A binder at this site, on a cupin type-2 domain-containing protein from Eubacteriales, faced a largely polar surface. Strands and loops offered exposed backbone, hydroxyls and carboxylates, with a few hydrophobic side chains among them. The chemical problem was to cover those groups while replacing the hydrogen bonds they would otherwise make with water.

All structures and changes in binding described here came from computation, not experiment.

The target sequence: MEKINVNDITEIMKRKALFTEGTMDSGILFYEPGETMTPHKHSNLDEIFYVISGKGIITIDGKDISIKEKDVMLSPHDESHGFTNDGDEKLVILQIKNTFVK

The starting binder, a nanobody: QVQLQESGGGLVQAGGSLRLSCAASERTLDNAWFGWFRQGPGKEREFAAAIFWLTGGAYYADSVKGRFTISRDNDKNTVYLQMNSLKPDDTAVYYCAATGPGGFISARRPESYAYWGQGTQVTVSS

The two are predicted to dock like this:
Amino acid sequence: MEKINVNDITEIMKRKALFTEGTMDSGILFYEPGETMTPHKHSNLDEIFYVISGKGIITIDGKDISIKEKDVMLSPHDESHGFTNDGDEKLVILQIKNTFVK
Amino acid sequence: QVQLQESGGGLVQAGGSLRLSCAASERTLDNAWFGWFRQGPGKEREFAAAIFWLTGGAYYADSVKGRFTISRDNDKNTVYLQMNSLKPDDTAVYYCAATGPGGFISARRPESYAYWGQGTQVTVSS
């Protein structure tokens, strides 16, 4: 068993890798106010996002949706997604990816 | 291709106000930031303000916070910078800019902006 508390992450970084096991990978995404990851997609993996803290926008296949603390999102393969922090607090998101082979 | 055109610059006394406009040639970059940057005499270009087009969420440099207000008019594809309580140190060429597609964007960084206007001069006399 491995455990980390997100509040213990002190590095200034955009993504902190957490755990990798088999086809599963996890990380923490950090967006300061005024930052955007423009939409992108994956052909070979599905993603779950959980908003740990903050608020912002997720862009899904050209549709923009408000997100806030405790929102959980599924982004399946071939669905475009991006994130924007248009607020005044840090946006912190748990990312879980599962890669599959066709 | 997006073309940006600034207007509204001029000469104003300290304590006065100006409103800058930035008209965009194409409708809507909904997931784009629009920013105002400025370059004073003998200085490097610096961030002043940015707005996320979709939501109107705005971000300001500390040096202008409380005095400048960025806004947008979706119908006119136009971004505004309302500048109040102007100081001689605000004298600069003001550039409007918009972020481009692809990758990671930081609204305060000029490197994130793909489209730039020609600039408009603002001069604040003492």

Numbering ran sequentially along each chain, not by an antibody scheme. The binder's CDR3 ran along target residues Gly34 to Thr38, pairing backbone with backbone, while its CDR2 faced target Ile57, Asp64 and Asp86. Each mutant was made from and compared with the best design so far, called the parent sequence.

The first mutant combined Trp33→Arg in CDR1 with Gly102→Tyr in CDR3. Trp33 had rested on target Gly34, Thr84 and Asp86 and hydrogen-bonded to Thr36; the Gly102 backbone had bonded to target Thr38. The pair rendered the binder far less sticky in the prediction. No reliable pose emerged, so neither substitution could be singled out.

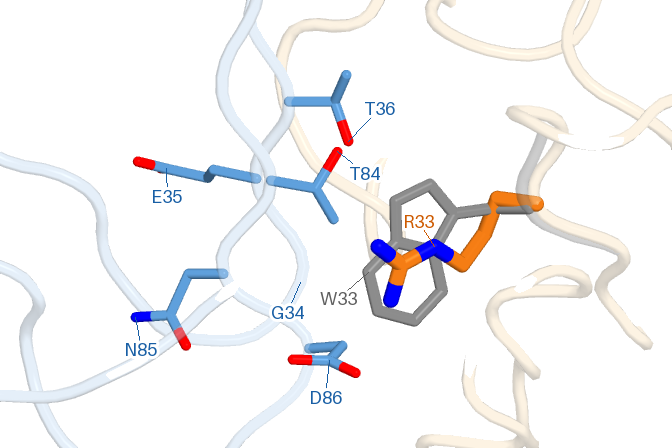
Trp33→Arg, overlaid on the parent's pose near target Gly34, Thr36, Thr84 and Asp86, with the old side chain gray, the new one orange and target residues blue. Here and below, any dashes link polar atoms that lie close in one sampled model; the text follows the consensus of the predictions, so the two can differ.

Ser106→Asn changed a CDR3 residue that had only grazed target Gly34 and Glu35. With it included, the binder was predicted to outbind the parent sequence, and it was carried forward. Asn106 lay against target Glu35, probably helped by its longer reach. Binder Tyr59 also gained contact with target Asp86 and a hydrogen bond to the Asn85 backbone, and binder Arg108 bonded to the backbone of target Pro33.

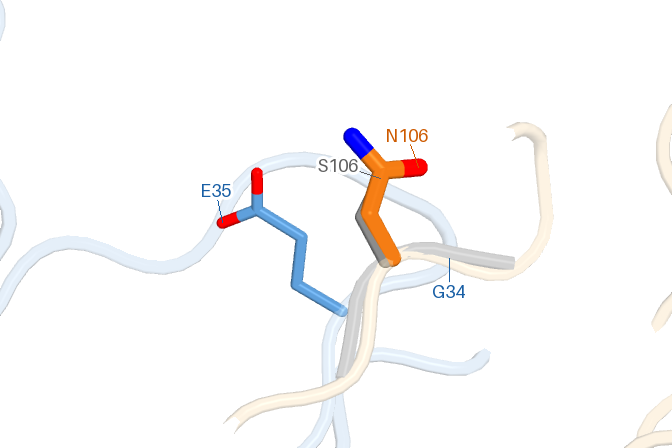
Ser106→Asn beside target Gly34 and Glu35.

Thr55→Arg, in CDR2, replaced a residue that had touched target Ile57 and hydrogen-bonded to Asp86. It left a stronger predicted binder and was kept. Arg55 still lay on target Ile57, but formed a salt bridge with Asp86 and hydrogen bonds to Ser66 and the Gly56 backbone. Its long, positively charged side chain apparently served both the hydrophobic and the polar neighbors. Binder Phe52 gained contact with target Ile57, while Tyr59 lost its bond to target Asn85.

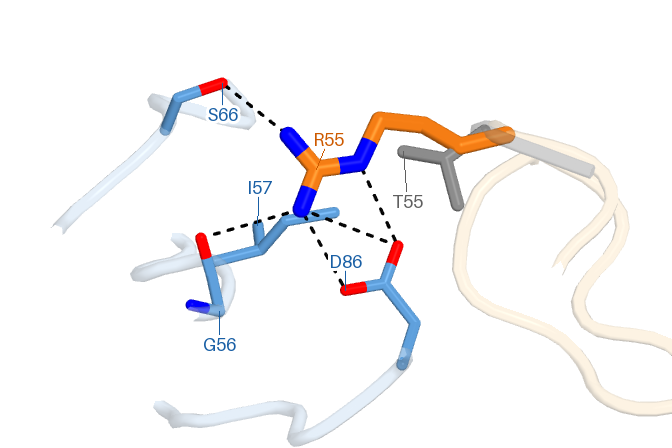
Thr55→Arg among target Gly56, Ile57, Ser66 and Asp86.

Ala107→Asp altered a CDR3 residue that sat on target Gly34 and shared a backbone hydrogen bond with it. Against the parent sequence, this mutant lost heavily on predicted affinity. Both interactions survived, so the contacts did not explain the loss; stripping water from an unpaired carboxylate was one possible cost.

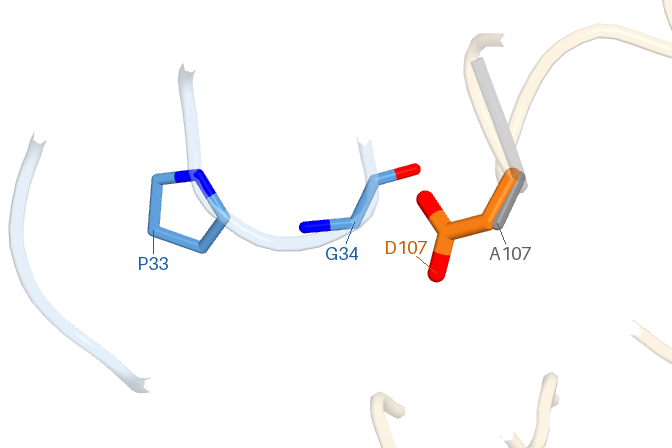
Ala107→Asp beside target Pro33 and Gly34.

Trp33→Lys came together with Phe104→Trp in CDR3. Trp33 still held its starting contacts, and Phe104 had nestled among target Lys14, Tyr31, Glu35, Thr36 and Met37. The substitutions made the modelled binder much less sticky, with no dependable pose. Loss of one aromatic ring, crowding by a larger one, or both may have been responsible.

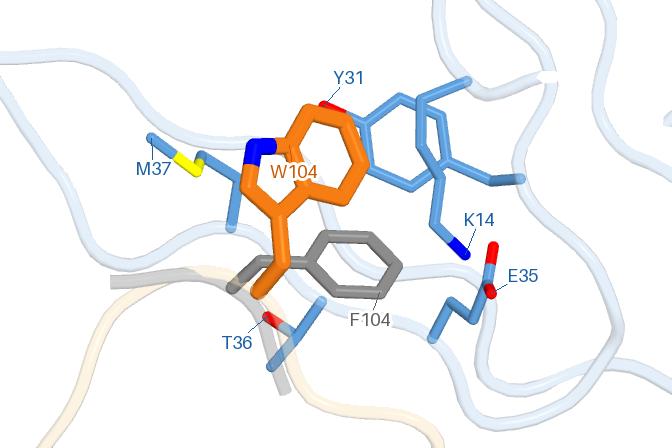
Phe104→Trp among target Lys14, Tyr31, Glu35, Thr36 and Met37.

Tyr59→Ala in CDR2 was paired with Phe104→Lys. Tyr59 had covered target Pro33, Gly34, Asp86 and Gly87, bonding to the backbone of the last two, while Phe104 occupied its niche by target Tyr31 and Met37. With both included, the binder was expected to fall far short of the parent sequence. It could not be placed with confidence, plausibly because two broad ring surfaces had gone at once.

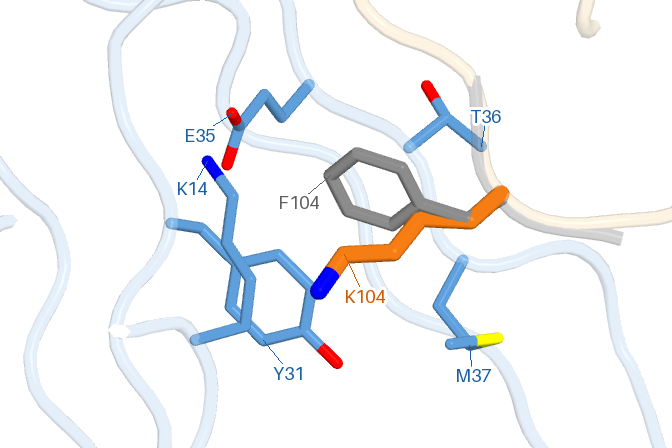
Phe104→Lys among target Lys14, Tyr31, Glu35, Thr36 and Met37.

Phe52→Trp enlarged a CDR2 ring that had lain against target Ile57, Thr84 and Asp86. It left a weaker predicted binder. Trp52 gave up target Asp86 and hydrogen-bonded to Asp64, and binder Asn106 lost contact with target Glu35. Binder Asn31 and Tyr59 gained hydrogen bonds, so the contacts gave no clear explanation, though the bulkier ring may have shifted the fit.

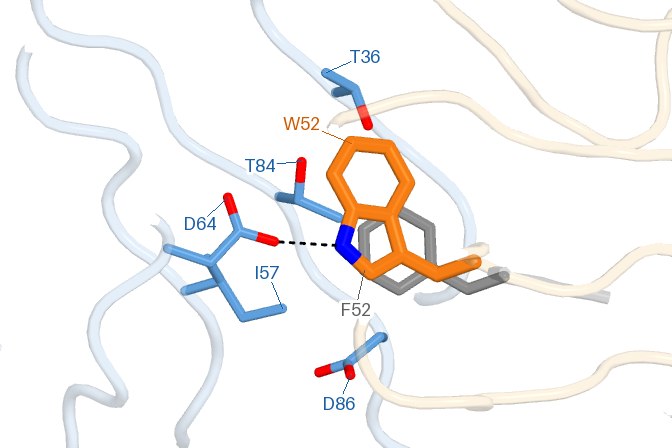
Phe52→Trp near target Ile57, Asp64, Thr84 and Asp86.

Phe104→Tyr and Asn106→Tyr changed the ring beside target Tyr31 and Met37 and the amide resting on target Glu35. This mutant lost badly to the parent sequence on computed affinity. No credible pose showed whether the added hydroxyl at 104 or the added bulk at 106 mattered more.

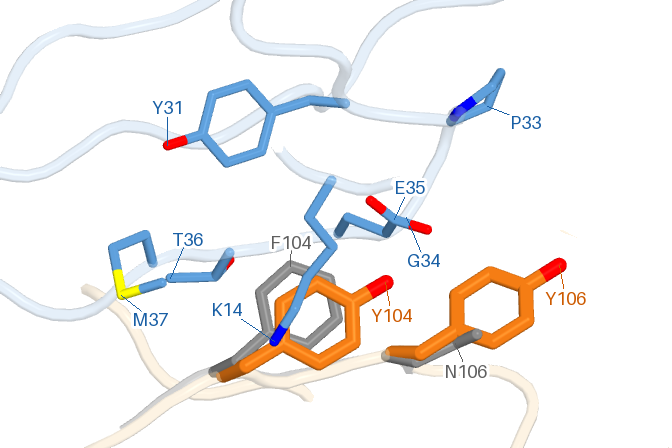
Phe104→Tyr and Asn106→Tyr near target Lys14, Tyr31, Glu35 and Met37.

Gly103→Asp added a side chain where the CDR3 backbone had hydrogen-bonded to target Thr38. It rendered the binder far less sticky in the model. Those bonds persisted, but neighboring Phe104 lost contact with target Met37. The loop may have depended on glycine's small size or backbone freedom.

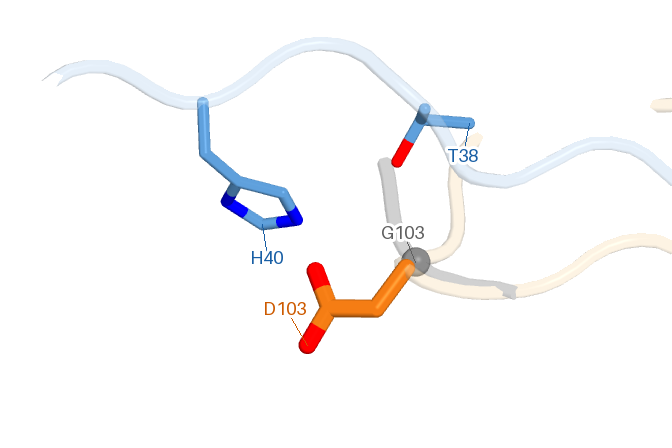
Gly103→Asp near target Thr38 and His40.

Arg55→Tyr replaced the residue linking target Gly56, Ile57, Ser66 and Asp86. With it, the binder was predicted to underperform the parent sequence by a wide margin. The pose was uncertain, but a rigid, neutral ring could not have preserved the salt bridge.

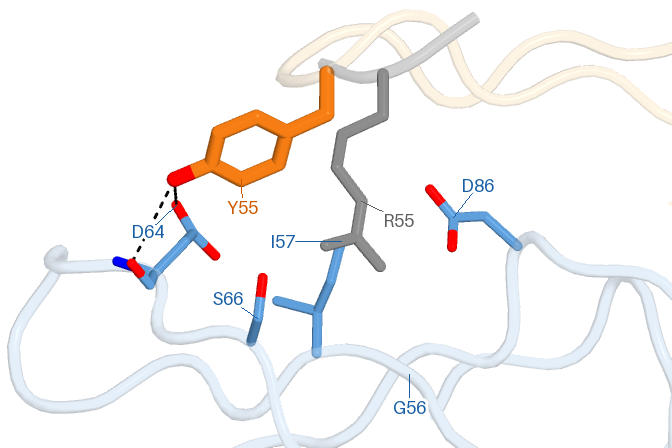
Arg55→Tyr near target Gly56, Ile57, Ser66 and Asp86.

Ile105→Asn and Ala107→Gln changed two CDR3 residues that paired with the target backbone, at Thr36 and Gly34 respectively; Ile105 had also covered target Thr36 and Thr38. Together they left a much weaker predicted binder, without a trustworthy pose. Polar amides may have suited these close-fitting positions poorly, though their effects were not separated.

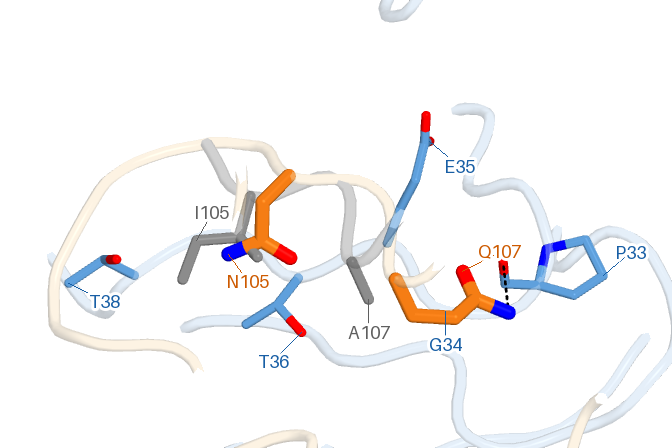
Ile105→Asn and Ala107→Gln along target Gly34, Thr36 and Thr38.

Leu54→Arg and Gly57→Ala both fell in CDR2, where Leu54 had touched target Asp64 and Gly57 had only brushed target Asp86. The mutant beat the parent sequence on predicted affinity, and both substitutions were carried forward. Arg54 formed a salt bridge with target Asp64, and the Ala57 methyl met target Asp86. Binder Tyr59 regained its bond to target Asn85 but lost packing against Gly87, while binder Trp33 and Phe52 lost contact with target Asp86. Charge pairing and space filling were both plausible contributors, and neither was isolated.

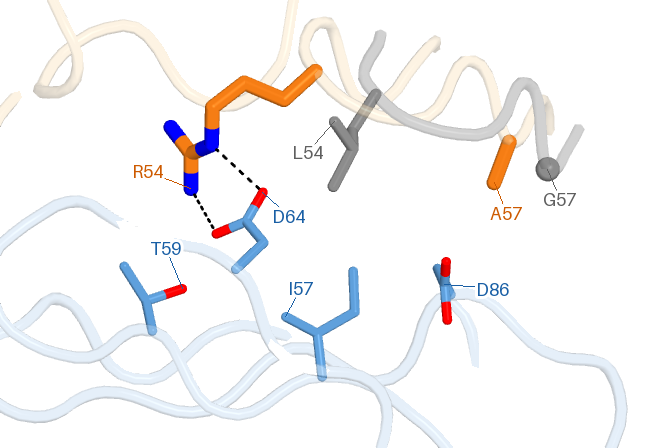
Leu54→Arg and Gly57→Ala near target Ile57, Thr59, Asp64 and Asp86.

Trp33→Gln was combined with Ile105→Ala. Trp33 had touched target Gly34 and bonded to Thr36, and Ile105 had covered target Thr36 and Thr38. The pair made the binder far less sticky in the prediction. No reliable pose remained, perhaps because both large side chains around target Thr36 had shrunk.

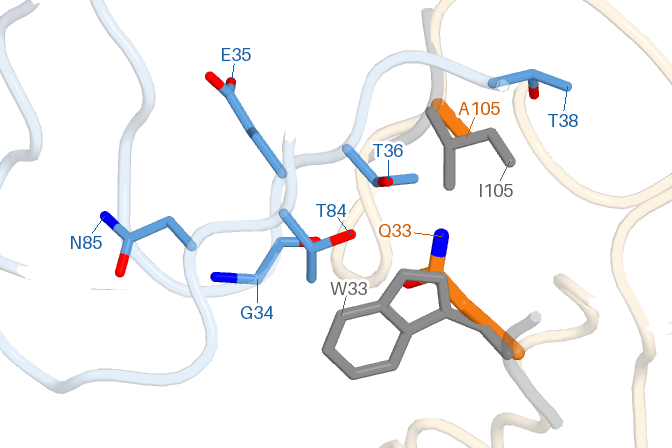
Trp33→Gln and Ile105→Ala near target Gly34, Thr36 and Thr38.

Arg55→Asp reversed the charge of the residue that lay on target Ile57, bonded to Ser66 and paired with Asp86. With it included, the binder was expected to trail the parent sequence badly. Asp55 sat against target Asp86, so an attraction had probably become a repulsion between carboxylates.

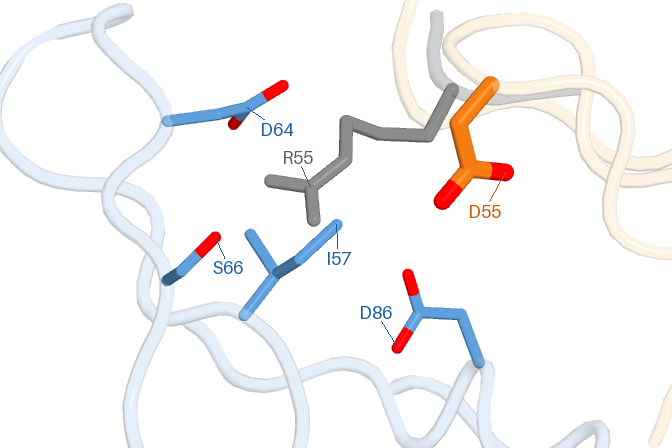
Arg55→Asp near target Ile57, Asp64, Ser66 and Asp86.

Arg54→Lys exchanged the cation paired with target Asp64. It left a weaker binder in the model. Lys54 kept the salt bridge, and binder Asn106 even gained a hydrogen bond to target Glu35, so the contacts did not account for the result. Arginine's flat guanidinium may have engaged the carboxylate better.

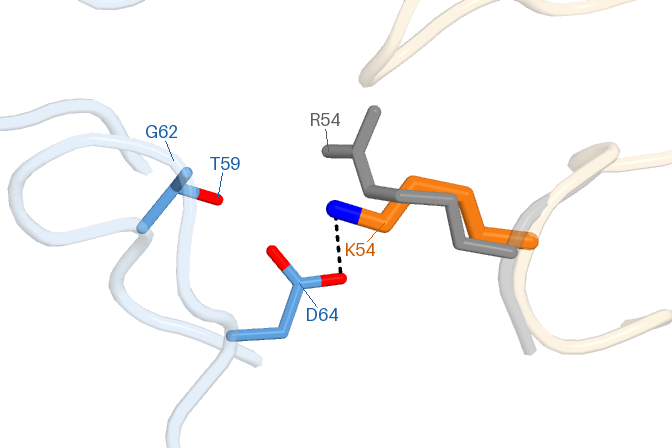
Arg54→Lys near target Thr59, Gly62 and Asp64.

Gly103→Pro and Arg108→Pro altered CDR3 residues that had hydrogen-bonded to target Thr38 and the target Pro33 backbone, respectively. Against the parent sequence, the mutant lost heavily on predicted affinity. The model retained bonding to Thr38, but Pro108 merely grazed target Gly34, and binder Arg55 lost its salt bridge. Despite small gains at binder Tyr59 and Asn106, the rigid prolines may have shifted the binder's seating.

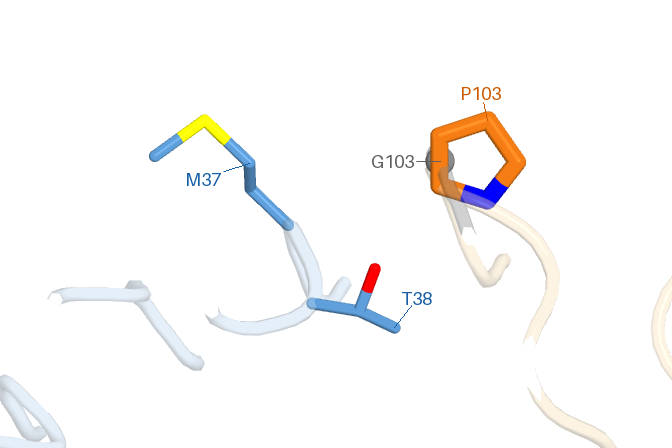
Gly103→Pro beside target Met37 and Thr38.

Tyr59→Asn replaced a ring that had covered target Pro33, Gly34 and Asp86 and bonded to the backbone of Asn85, Asp86 and Gly87. It rendered the modelled binder much less sticky. Asn59 scarcely reached target Pro33 and Gly34. Binder Asn106 gained a hydrogen bond, but the Arg55 salt bridge and the hydrogen bonds from binder Gly102 and Arg108 disappeared, suggesting that tyrosine had braced the wider interface.

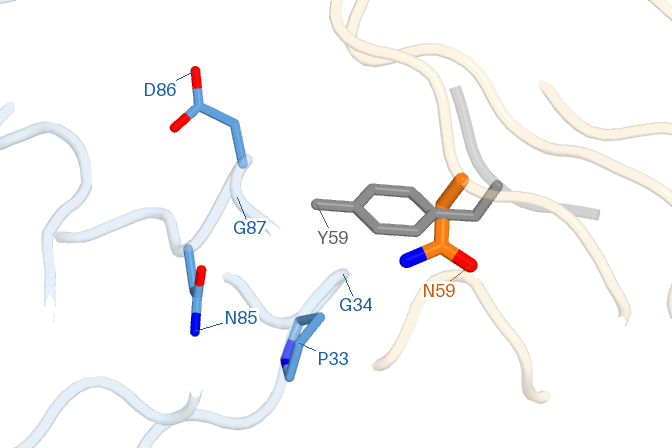
Tyr59→Asn near target Pro33, Gly34, Asn85, Asp86 and Gly87.

Arg55→Thr restored the starting residue at the position contacting target Ile57, Ser66 and Asp86. With it, the binder was predicted to underperform the parent sequence. Thr55 touched target Ile57 and hydrogen-bonded to Asp86, but lacked the salt bridge and the Ser66 bond, and binder Phe52 lost target Ile57. Charge and reach again seemed to matter.

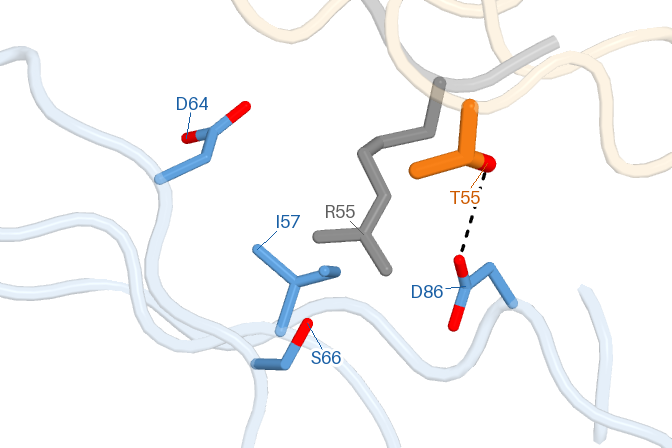
Arg55→Thr near target Ile57, Asp64, Ser66 and Asp86.

The best design overall carried Leu54→Arg, Thr55→Arg, Gly57→Ala and Ser106→Asn. It was predicted to bind far better than the starting nanobody, with a confidently modelled interface.

Its sequence: QVQLQESGGGLVQAGGSLRLSCAASERTLDNAWFGWFRQGPGKEREFAAAIFWRRGAAYYADSVKGRFTISRDNDKNTVYLQMNSLKPDDTAVYYCAATGPGGFINARRPESYAYWGQGTQVTVSS

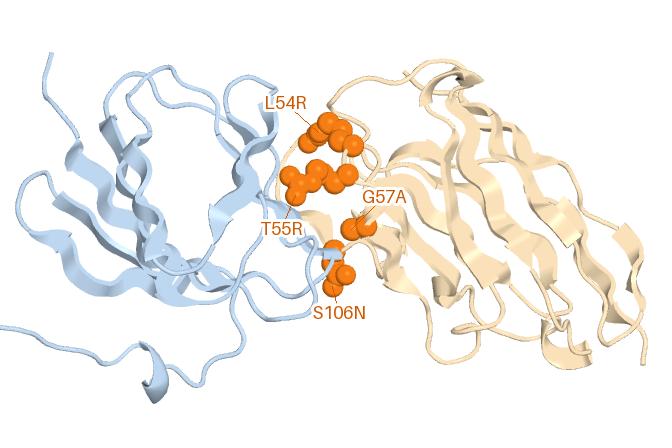
The final complex, with the target pale blue, the binder pale orange and the side chains that differ from the start as orange spheres.

The predictions favored a binder that met the target's carboxylates with arginine: position 55 against target Asp86, Ile57 and Ser66, and position 54, in preference to lysine, against target Asp64. They also favored Tyr59 spanning the target's Pro33 and Asp86 loops, phenylalanine over tryptophan at 52, and asparagine at 106 beside target Glu35. Backbone pairing with target Gly34 to Thr38 fared best with Gly103 and Ala107 left small and uncharged. Binder Trp33, Gly102, Phe104, Ile105 and Arg108 appeared worth keeping, as did Ala57, though each was changed only alongside another position. The changes to avoid were aspartate at 55, 103 or 107, a short side chain at 59, tyrosine at 55, and paired prolines in CDR3.